Interviewer: These are the two sequences, each numbered sequentially rather than by an antibody scheme.

Target, sirohydrochlorin cobaltochelatase from Corynebacterium: MAIIVLSHGSRHPAAAGAVEELARATEDLTGEVTRAAYLDFTAPTLADAALTLALAGETQATVVPLLFTEGYHARVDVPTVAAEASELTGVDLRVAPVLGTGSDIAALLAARVHDPSAHLVIYSVGSSNAQANAAVERLAVRVGDLTGQSTSCIFATKAAGTPYGLAGVDAQCATHGSAEVLPLFVAPGLLLDLLEPRGVHRIGKTYDGGVPEPLGAALAPIVAARARGGAPGVVHARHSGQVAPVRFPLRGHATSVTVRN

Starting nanobody: QVQLVESGGGLVQAGGSLRLSCAASGYTLSGGIMGWYRQAPGKERELVAGIINRVGTTYYADSVKGRFTISRDNAKNTVYLQMNSLKPEDTAVYYCAAKNKKNLQEKYWGQGTQVTVSS

Here is the predicted structure of the unmutated complex.
């Protein structure tokens, strides 16, 4: 069954490339056709991705929302956009669980720690939804349990409280002497870029340009798990006896002509 | 019964243009999706362009982006492929195909139209 990794979309110039790398890593890991799609700012939309899958011979796909919390996007926007894309193309689109903040995400963050003596800062976008922010705070506790290191959570936006962003990270560095930042981000982003080092404290593993590295393609096993395990009612397609799906780019097989009686 | 009939192929010099048509009968365009595919000698059939007929959402293969345009006329039950800046590499038999969005297992093919681009 084909997989669509569904990103919010971003104006950041490197974000789409990172989501495409995650889609390729998921396809390599699962052997399932995997495509990126975006809710906003970036093509392809979910309908665009579903059209290409339909024309390639896919009849259904699992949509994995690239979201860590159960906010408005997860509850409303993703199901709405999936239903619309399904109506337009006829592709059966099943919405998988979000990435979440569970034990597999905690293990991934813990595995990225470089300094075993540092205070760890889980860094997330933040939300006006207190329950979503609390889920990230519990994730920080889980990472602390896994690593044996002290942890805290700092949000990139003031909607989740103050201090936030770089000022929040700096306060943790001052309190603990140093800190390592573990970004809860799928892809590069403008809010993550604001953490560009100021030369005072180590801020976790950097990616080119001196900002902490997002999770990126390392999420592929977790994406695969959400697509495979699914929410209640998700069903993998049976082999229907049709010709094998054409892979994208389409150098694959044409489907036989069906003549109705 | 569903029939798709392609027309508009032919011989053209490199840099020239052709417009392919795919007239459908027994199939209502506004309820489905359609694609243009091509097959060159000794190669597998490949998707060139696609369209969601009701809303006009389109797809293009990288090899034809900016040169080819898919469009539809739901009143005439016809899909078009405008091919500009043609190259010898575009030489192929061009097929239209239709899928019923209520049952994507139903796929219908035309008989194809030859496009030959000479250098």
């Amino acid at each position: 069954m084909a997989i669509i990794v569904l990103s919010h979309g971003s104006r950041h110039p490197a974000a789409a490339g990172a989501v495409e790398e995650l889609a390729r890593a998921t396809e390599d890991l699962t052997g399932e056709v995997t495509r990126a799609a975006y809710l906003d700012f970036t093509a392809p939309t979910l309908a665009d991705a579903a059209l290409t899958l339909a024309l390639a011979g896919e009849t259904q796909a699992t949509v994995v929302p690239l979201l860590f919390t159960e906010g408005y996007h997860a509850r409303v926007d993703v199901p709405t956009v999936a239903a619309e894309a399904s109506e337009l193309t006829g592709v059966d689109l099943r919405v998988a669980p979000v990435l979440g903040t569970g034990s597999d995400i905690a293990a991934l963050l813990a595995a990225r720690v470089h300094d075993p003596s540092a205070h760890l800062v889980i860094y997330s976008v933040g939300s006006s939804n207190a329950q979503a922010n609390a889920a990230v705070e519990r994730l920080a506790v889980r990472v602390g349990d896994l690593t044996g290191q002290s942890t805290s959570c700092i949000f990139a936006t003031k909607a989740a409280g103050t201090p936030y962003g770089l000022a929040g990270v700096d306060a943790q560095c001052a309190t603990h002497g140093s800190a390592e930042v573990l970004p809860l981000f799928v892809a590069p982003g403008l809010l993550l870029d604001l953490l560009e080092p100021r030369g005072v404290h180590r801020i976790g593993k950097t990616y080119d340009g001196g900002v902490p590295e997002p999770l990126g393609a390392a999420l592929a096993p977790i994406v695969a798990a959400r697509a495979r395990g699914g929410a209640p009612g998700v069903v993998h397609a049976r082999h229907s006896g049709q010709v094998a799906p054409v892979r994208f780019p389409l150098r694959g097989h044409a489907t036989s002509v069906t003549v109705r009686n | 019964q569903v029939q798709l009939v392609e027309s508009g192929g032919g011989l053209v010099q490199a840099g020239g243009s052709l417009r392919l048509s795919c007239a459908a009968s027994g199939y209502t365009l506004s309820g489905g999706i359609m694609g243009w595919y091509r097959q060159a000698p000794g190669k597998e059939r490949e998707l060139v362009a696609g369209i969601i007929n009701r809303v006009g959402t389109t797809y293009y293969a990288d090899s034809v982006k900016g040169r080819f345009t898919i469009s539809r006329d739901n009143a005439k039950n016809t899909v078009y492929l405008q091919m500009n800046s043609l190259k010898p590499e575009d030489t192929a038999v061009y097929y239209c195909a239709a899928k019923n969005k209520k049952n994507l297992q139903e796929k219908y093919w035309g008989q194809g139209t030859q496009v030959t681009v000479s250098s």

Where do they meet?

Designer: Mainly at two helical stretches of the target, around Leu55 and Leu88, and the adjoining loops. The binder's Ile33 and Ile52 rest on leucines there, while its Leu104 lies against target Ala54, Thr59, Gly90 and Val91. All structures and changes in binding here are computed, not measured.

Interviewer: What does I33Y/G50N/K99S/Y108Q do?

Designer: It is predicted to impair binding severely, with no reliable pose. Binder Ile33 and Gly50 face target Leu51 and Leu55, so larger, more polar replacements may fit badly. Serine may also lose the binder's Lys99 hydrogen bond to the backbone of target Ala54.

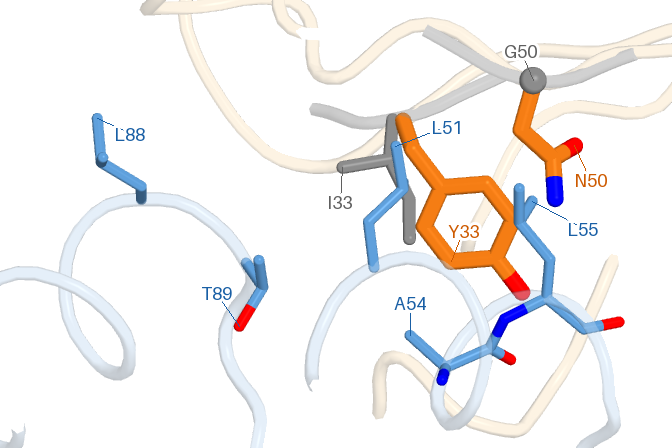
I33Y and G50N overlaid on the earlier pose near target Leu51 and Leu55, with old side chains gray, new ones orange and target residues blue. Throughout, dashed lines are the polar contacts of just the one model drawn; only those that persist from model to model count as bonds in the text.

Interviewer: And I33L/G35R/G50P/L104V?

Designer: This variant is expected to be a much weaker binder, and cannot be placed with confidence. Arginine brings bulk and charge where binder Gly35 just grazes target Leu55, and proline may distort the binder's strand, though neither is isolated.

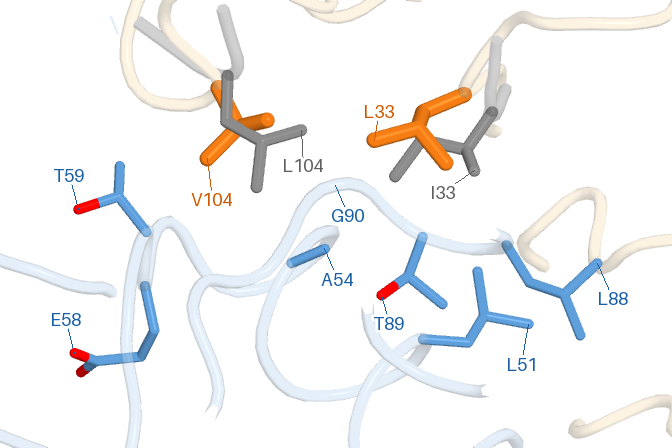
L104V and I33L overlaid near target Leu51, Ala54 and Thr59.

Interviewer: How about T57S/Q105E?

Designer: The modelled interaction gets stronger, making this the best design so far. Binder residue 57 still only brushes target Asp48 and Leu51, as 105 does Thr59. The binder's Ile52 gains packing against target Ala47, which may contribute.

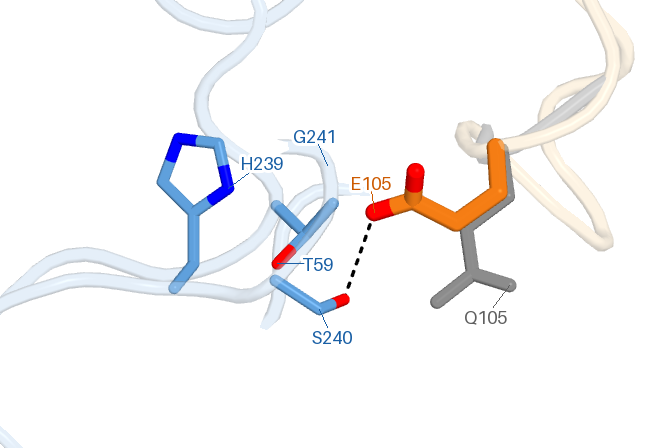
Q105E near target Thr59 and His239, with the old binder overlaid on the new pose.

Interviewer: Building on that, what of I52W/L104Y?

Designer: It is predicted to be highly damaging, leaving no trustworthy pose. Binder Ile52 nestles among target Ala47, Leu51, Leu88 and Thr89, and Leu104 is also well surrounded. Aromatic rings may be too large for either spot.

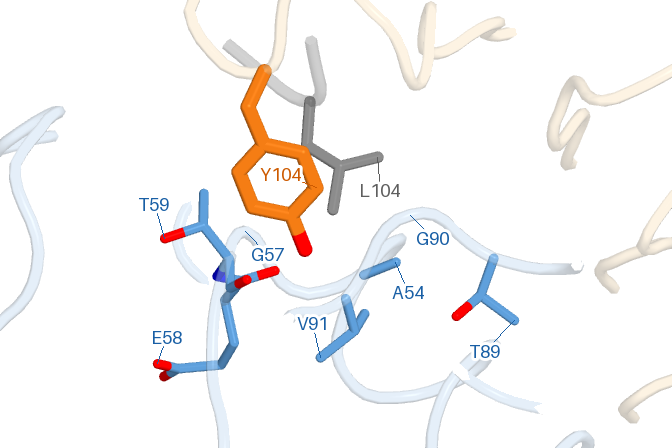
L104Y overlaid near target Ala54, Thr59, Gly90 and Val91.

Interviewer: What happens with G35S/V55D?

Designer: The modelled interaction gets far weaker and the pose becomes uncertain. Aspartate puts a charge where binder Val55 meets the nonpolar target Leu88, and even serine might crowd the binder's position 35.

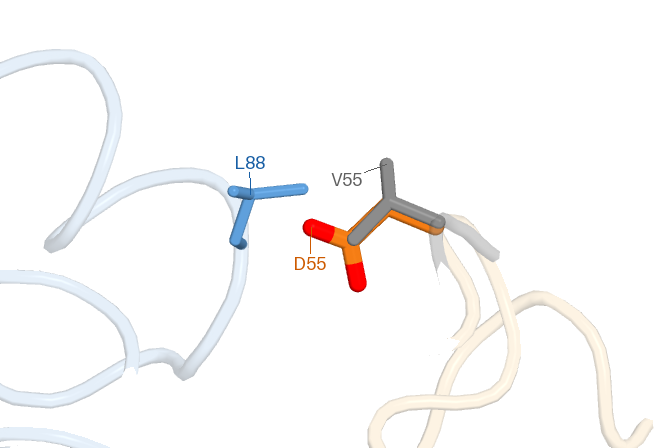
V55D beside target Leu88.

Interviewer: And I33P/Y59L/K107R?

Designer: That is predicted to weaken binding sharply, without a dependable pose. Proline could disturb CDR1 where it meets target Leu51 and Leu55, while leucine removes the ring that rests on target Thr52.

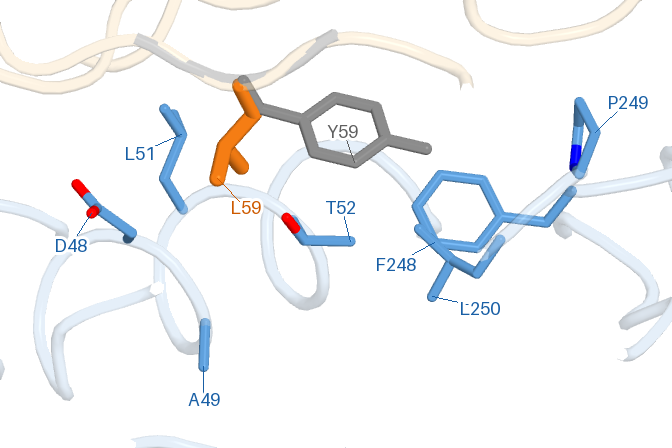
Y59L overlaid near target Asp48 and Thr52.

Interviewer: What about M34F/G35K/K99H/L104T?

Designer: A much weaker binder is expected, with no settled placement. Lysine introduces a long, charged chain near target Leu55, and both binder residues that pack against target Ala54 are replaced. Any of these could matter.

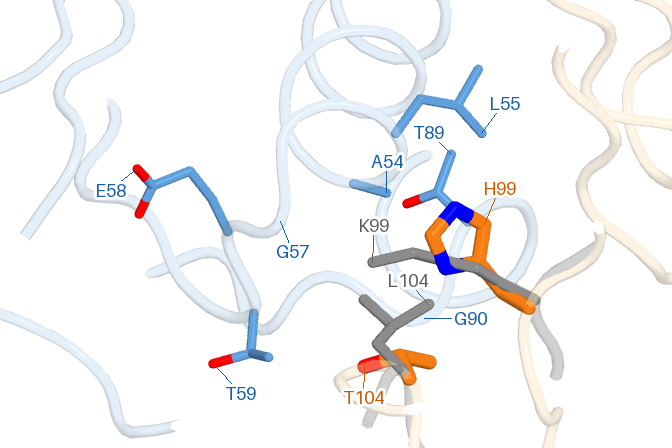
L104T and K99H overlaid near target Ala54 and Thr59.

Interviewer: How does M34Y/R54Y/T58H/L104S fare?

Designer: It is predicted to impair binding. The binder's Ser104 only skims target Thr59 and Gly90, Tyr54 loses arginine's salt bridge to target Glu87, and Lys99 stops packing on target Ala54. New hydrogen bonds from binder Ser57 and the His58 backbone to target Asp48 apparently cannot compensate.

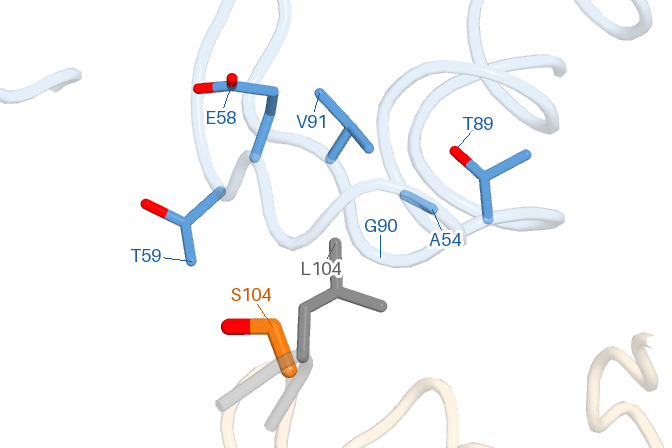
L104S near target Ala54, Thr59, Gly90 and Val91.

Interviewer: And G35T/I52T/Y59F/K107G?

Designer: The modelled interaction gets much weaker, and no credible pose emerges. Threonine is smaller and more polar than binder Ile52, so it may cover target Leu51 and Leu88 poorly. It also adds bulk at the binder's position 35.

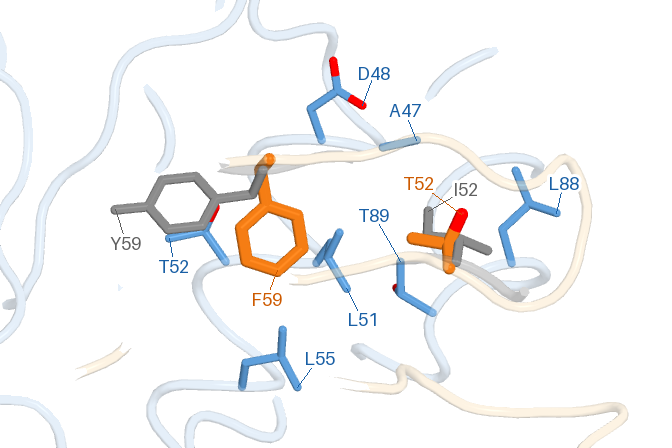
I52T and Y59F overlaid near target Leu51, Thr52 and Leu88.

Interviewer: What does G50Y/L104I give?

Designer: It is predicted to be very damaging, with the pose unresolved. Tyrosine may not fit where binder Gly50 approaches target Leu51 and Leu55. Isoleucine keeps leucine's nonpolar character but branches earlier, which might spoil the packing near target Gly90.

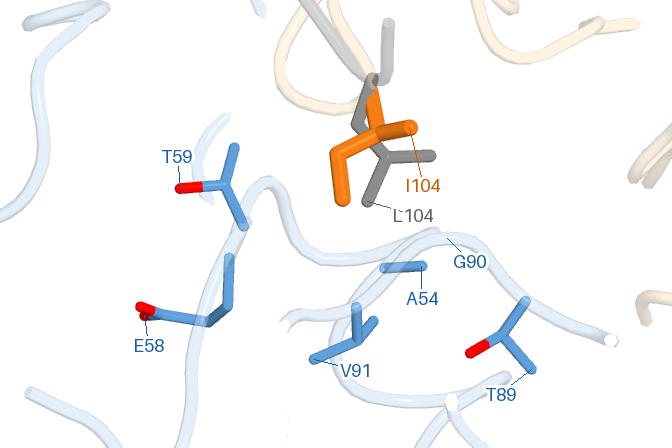
L104I overlaid near target Thr59, Gly90 and Val91.

Interviewer: And I52T/Y59L/K99R/L104I?

Designer: Binding is predicted to weaken greatly, again with no reliable pose. All four binder positions pack against the target, so several changes of shape may add up, even where charge or hydrophobicity is kept.

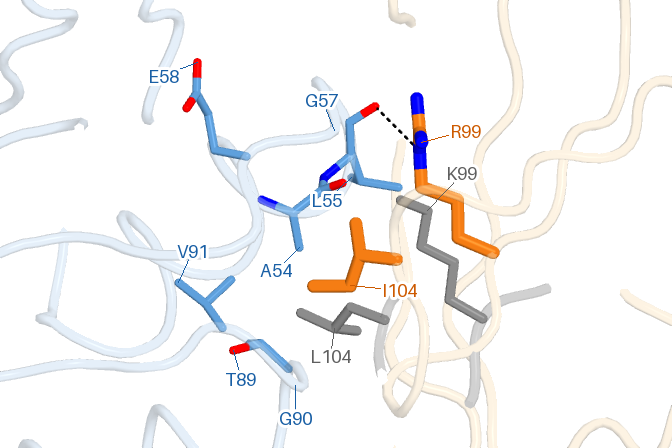
L104I and K99R near target Ala54 and Gly90.

Interviewer: What about M34A/R54E/K107Q?

Designer: This is predicted to be advantageous, and becomes the best design so far. The contacts do not explain why. As the pose shifts, binder residue 54 trades its salt bridge to target Glu87 for a slight touch on Leu88, and Ala34 still grazes target Leu55. The binder's Gln107 has no stable partner, and its Trp109 leaves target Val259. That salt bridge seems dispensable.

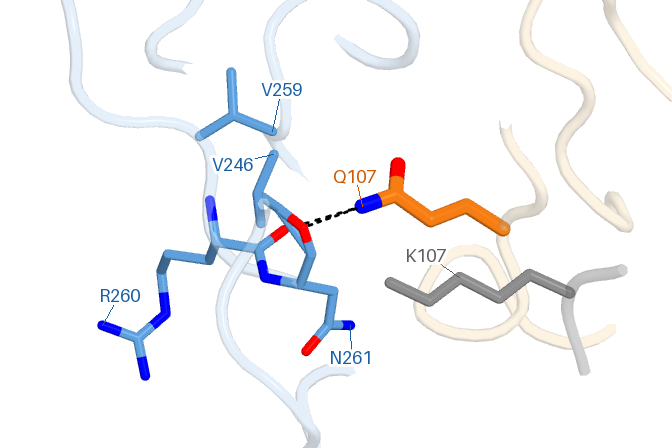
K107Q near target Val259, Arg260 and Asn261.

Interviewer: From there, what does I51P/S57D do?

Designer: It is predicted to impair binding heavily, leaving the placement in doubt. Both binder positions touch the target only lightly, but proline could deform the start of CDR2, and aspartate could be repelled by target Asp48.

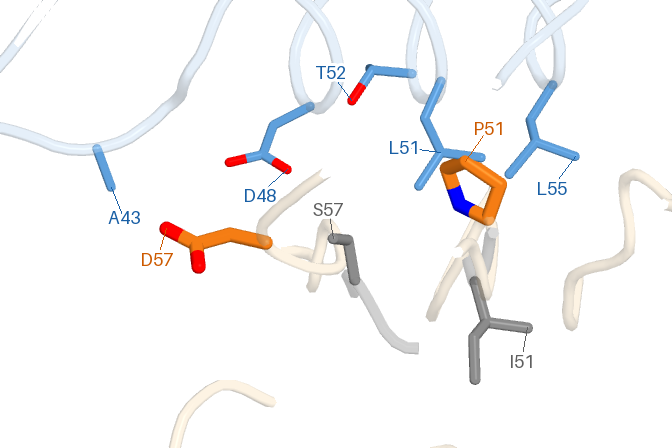
I51P and S57D overlaid near target Asp48 and Leu51.

Interviewer: And G35R/S57A/N103D/Q107F?

Designer: The variant is expected to be a far weaker binder, with no convincing pose. Arginine again replaces binder Gly35 beside target Leu55, so crowding is plausible, although the other substitutions could contribute.

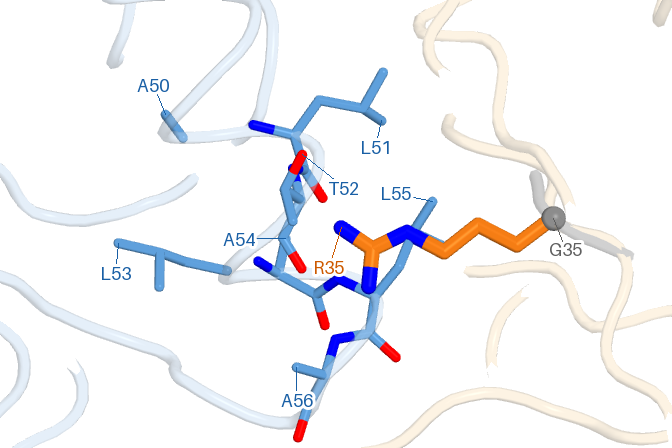
G35R overlaid near target Ala54 and Leu55.

Interviewer: How about G31N/N53I/G56A/E105L?

Designer: It is predicted to improve binding and is now the best design so far. Binder Glu105 only brushed target Thr59, whereas Leu105 packs against target Arg260, perhaps along its nonpolar stem. The other three substitutions make no lasting contact. The pose also shifts: binder Ser57 gains a hydrogen bond to target Asp48, and binder Lys101 loses one to the backbone of target Glu87. Leucine alone cannot be credited.

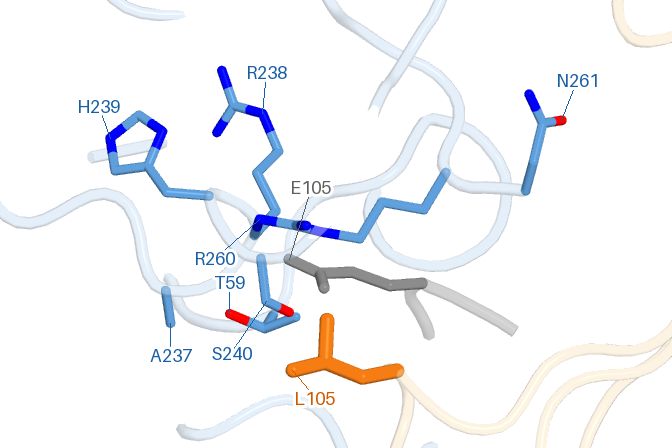
E105L near target Thr59 and Arg260.

Interviewer: What does V55T/Q107E do to that design?

Designer: It is predicted to be tolerated, with about the same binding, and is not carried forward. The binder's Thr55, similar in shape to valine, still packs on target Leu88. Its residue 107 moves from grazing target Asn261 to grazing Ala244 and Val246, and its Leu105 loses the packing on target Arg260 in the shifted pose.

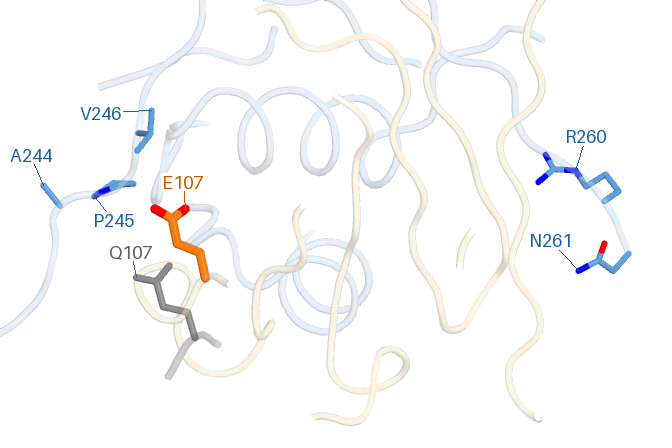
Q107E near target Ala244, Val246 and Asn261.

Interviewer: And A34Y/Y59F?

Designer: The modelled interaction gets weaker. The binder's Phe59 still rests on target Thr52, and its Tyr34 scarcely meets target Leu55. But the pose moves, separating binder Ile33, Ile52 and Leu105 from target Ala54, Ala47 and Arg260, respectively. The added bulk or the missing hydroxyl could be responsible.

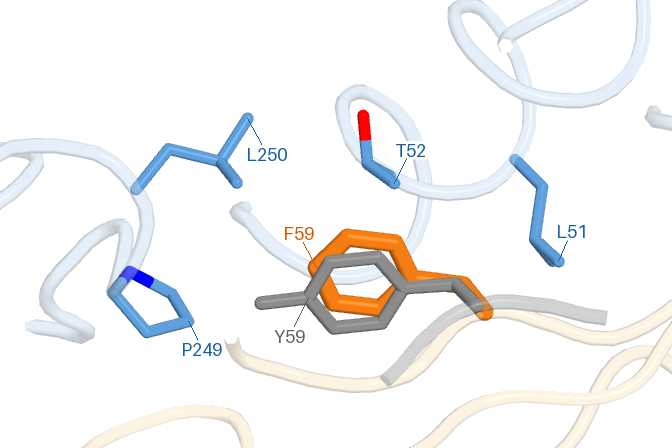
Y59F near target Leu51 and Thr52.

Interviewer: Which design is best overall?

Designer: The one carrying G31N/M34A/N53I/R54E/G56A/T57S/Q105L/K107Q. It is expected to be a much stronger binder than the start, and its interface is modelled with confidence.

Final nanobody: QVQLVESGGGLVQAGGSLRLSCAASGYTLSNGIAGWYRQAPGKERELVAGIIIEVASTYYADSVKGRFTISRDNAKNTVYLQMNSLKPEDTAVYYCAAKNKKNLLEQYWGQGTQVTVSS

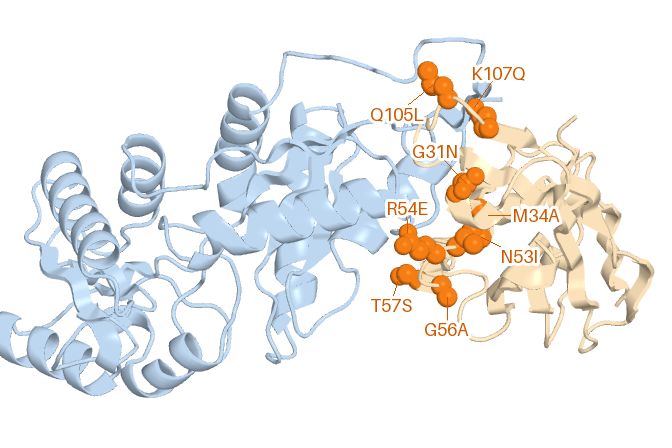
The final complex, with the target pale blue, the binder pale orange and side chains differing from the start as orange spheres.

Interviewer: What does this target want from a binder?

Designer: The predictions favor keeping the nonpolar core: binder Ile33, Tyr37, Leu47 and Ile52 over target Leu51 and Leu55, Leu104 by target Gly90 and Val91, and Tyr59 on target Thr52. Valine or threonine suits binder position 55, against target Leu88.

Around that core, the favored design has binder Lys99 and Tyr37 hydrogen bonding to the target backbone, Lys101 paired with target Glu87, Ser57 bonded to target Asp48, and Leu105 on target Arg260.

The predictions disfavor replacing binder Gly35 or Gly50, reshaping 33, 52 or 104, putting aromatics at 34 or aspartate at 55 or 57, and adding prolines at the interface. Since substitutions always come in groups, each of these warnings is an inference.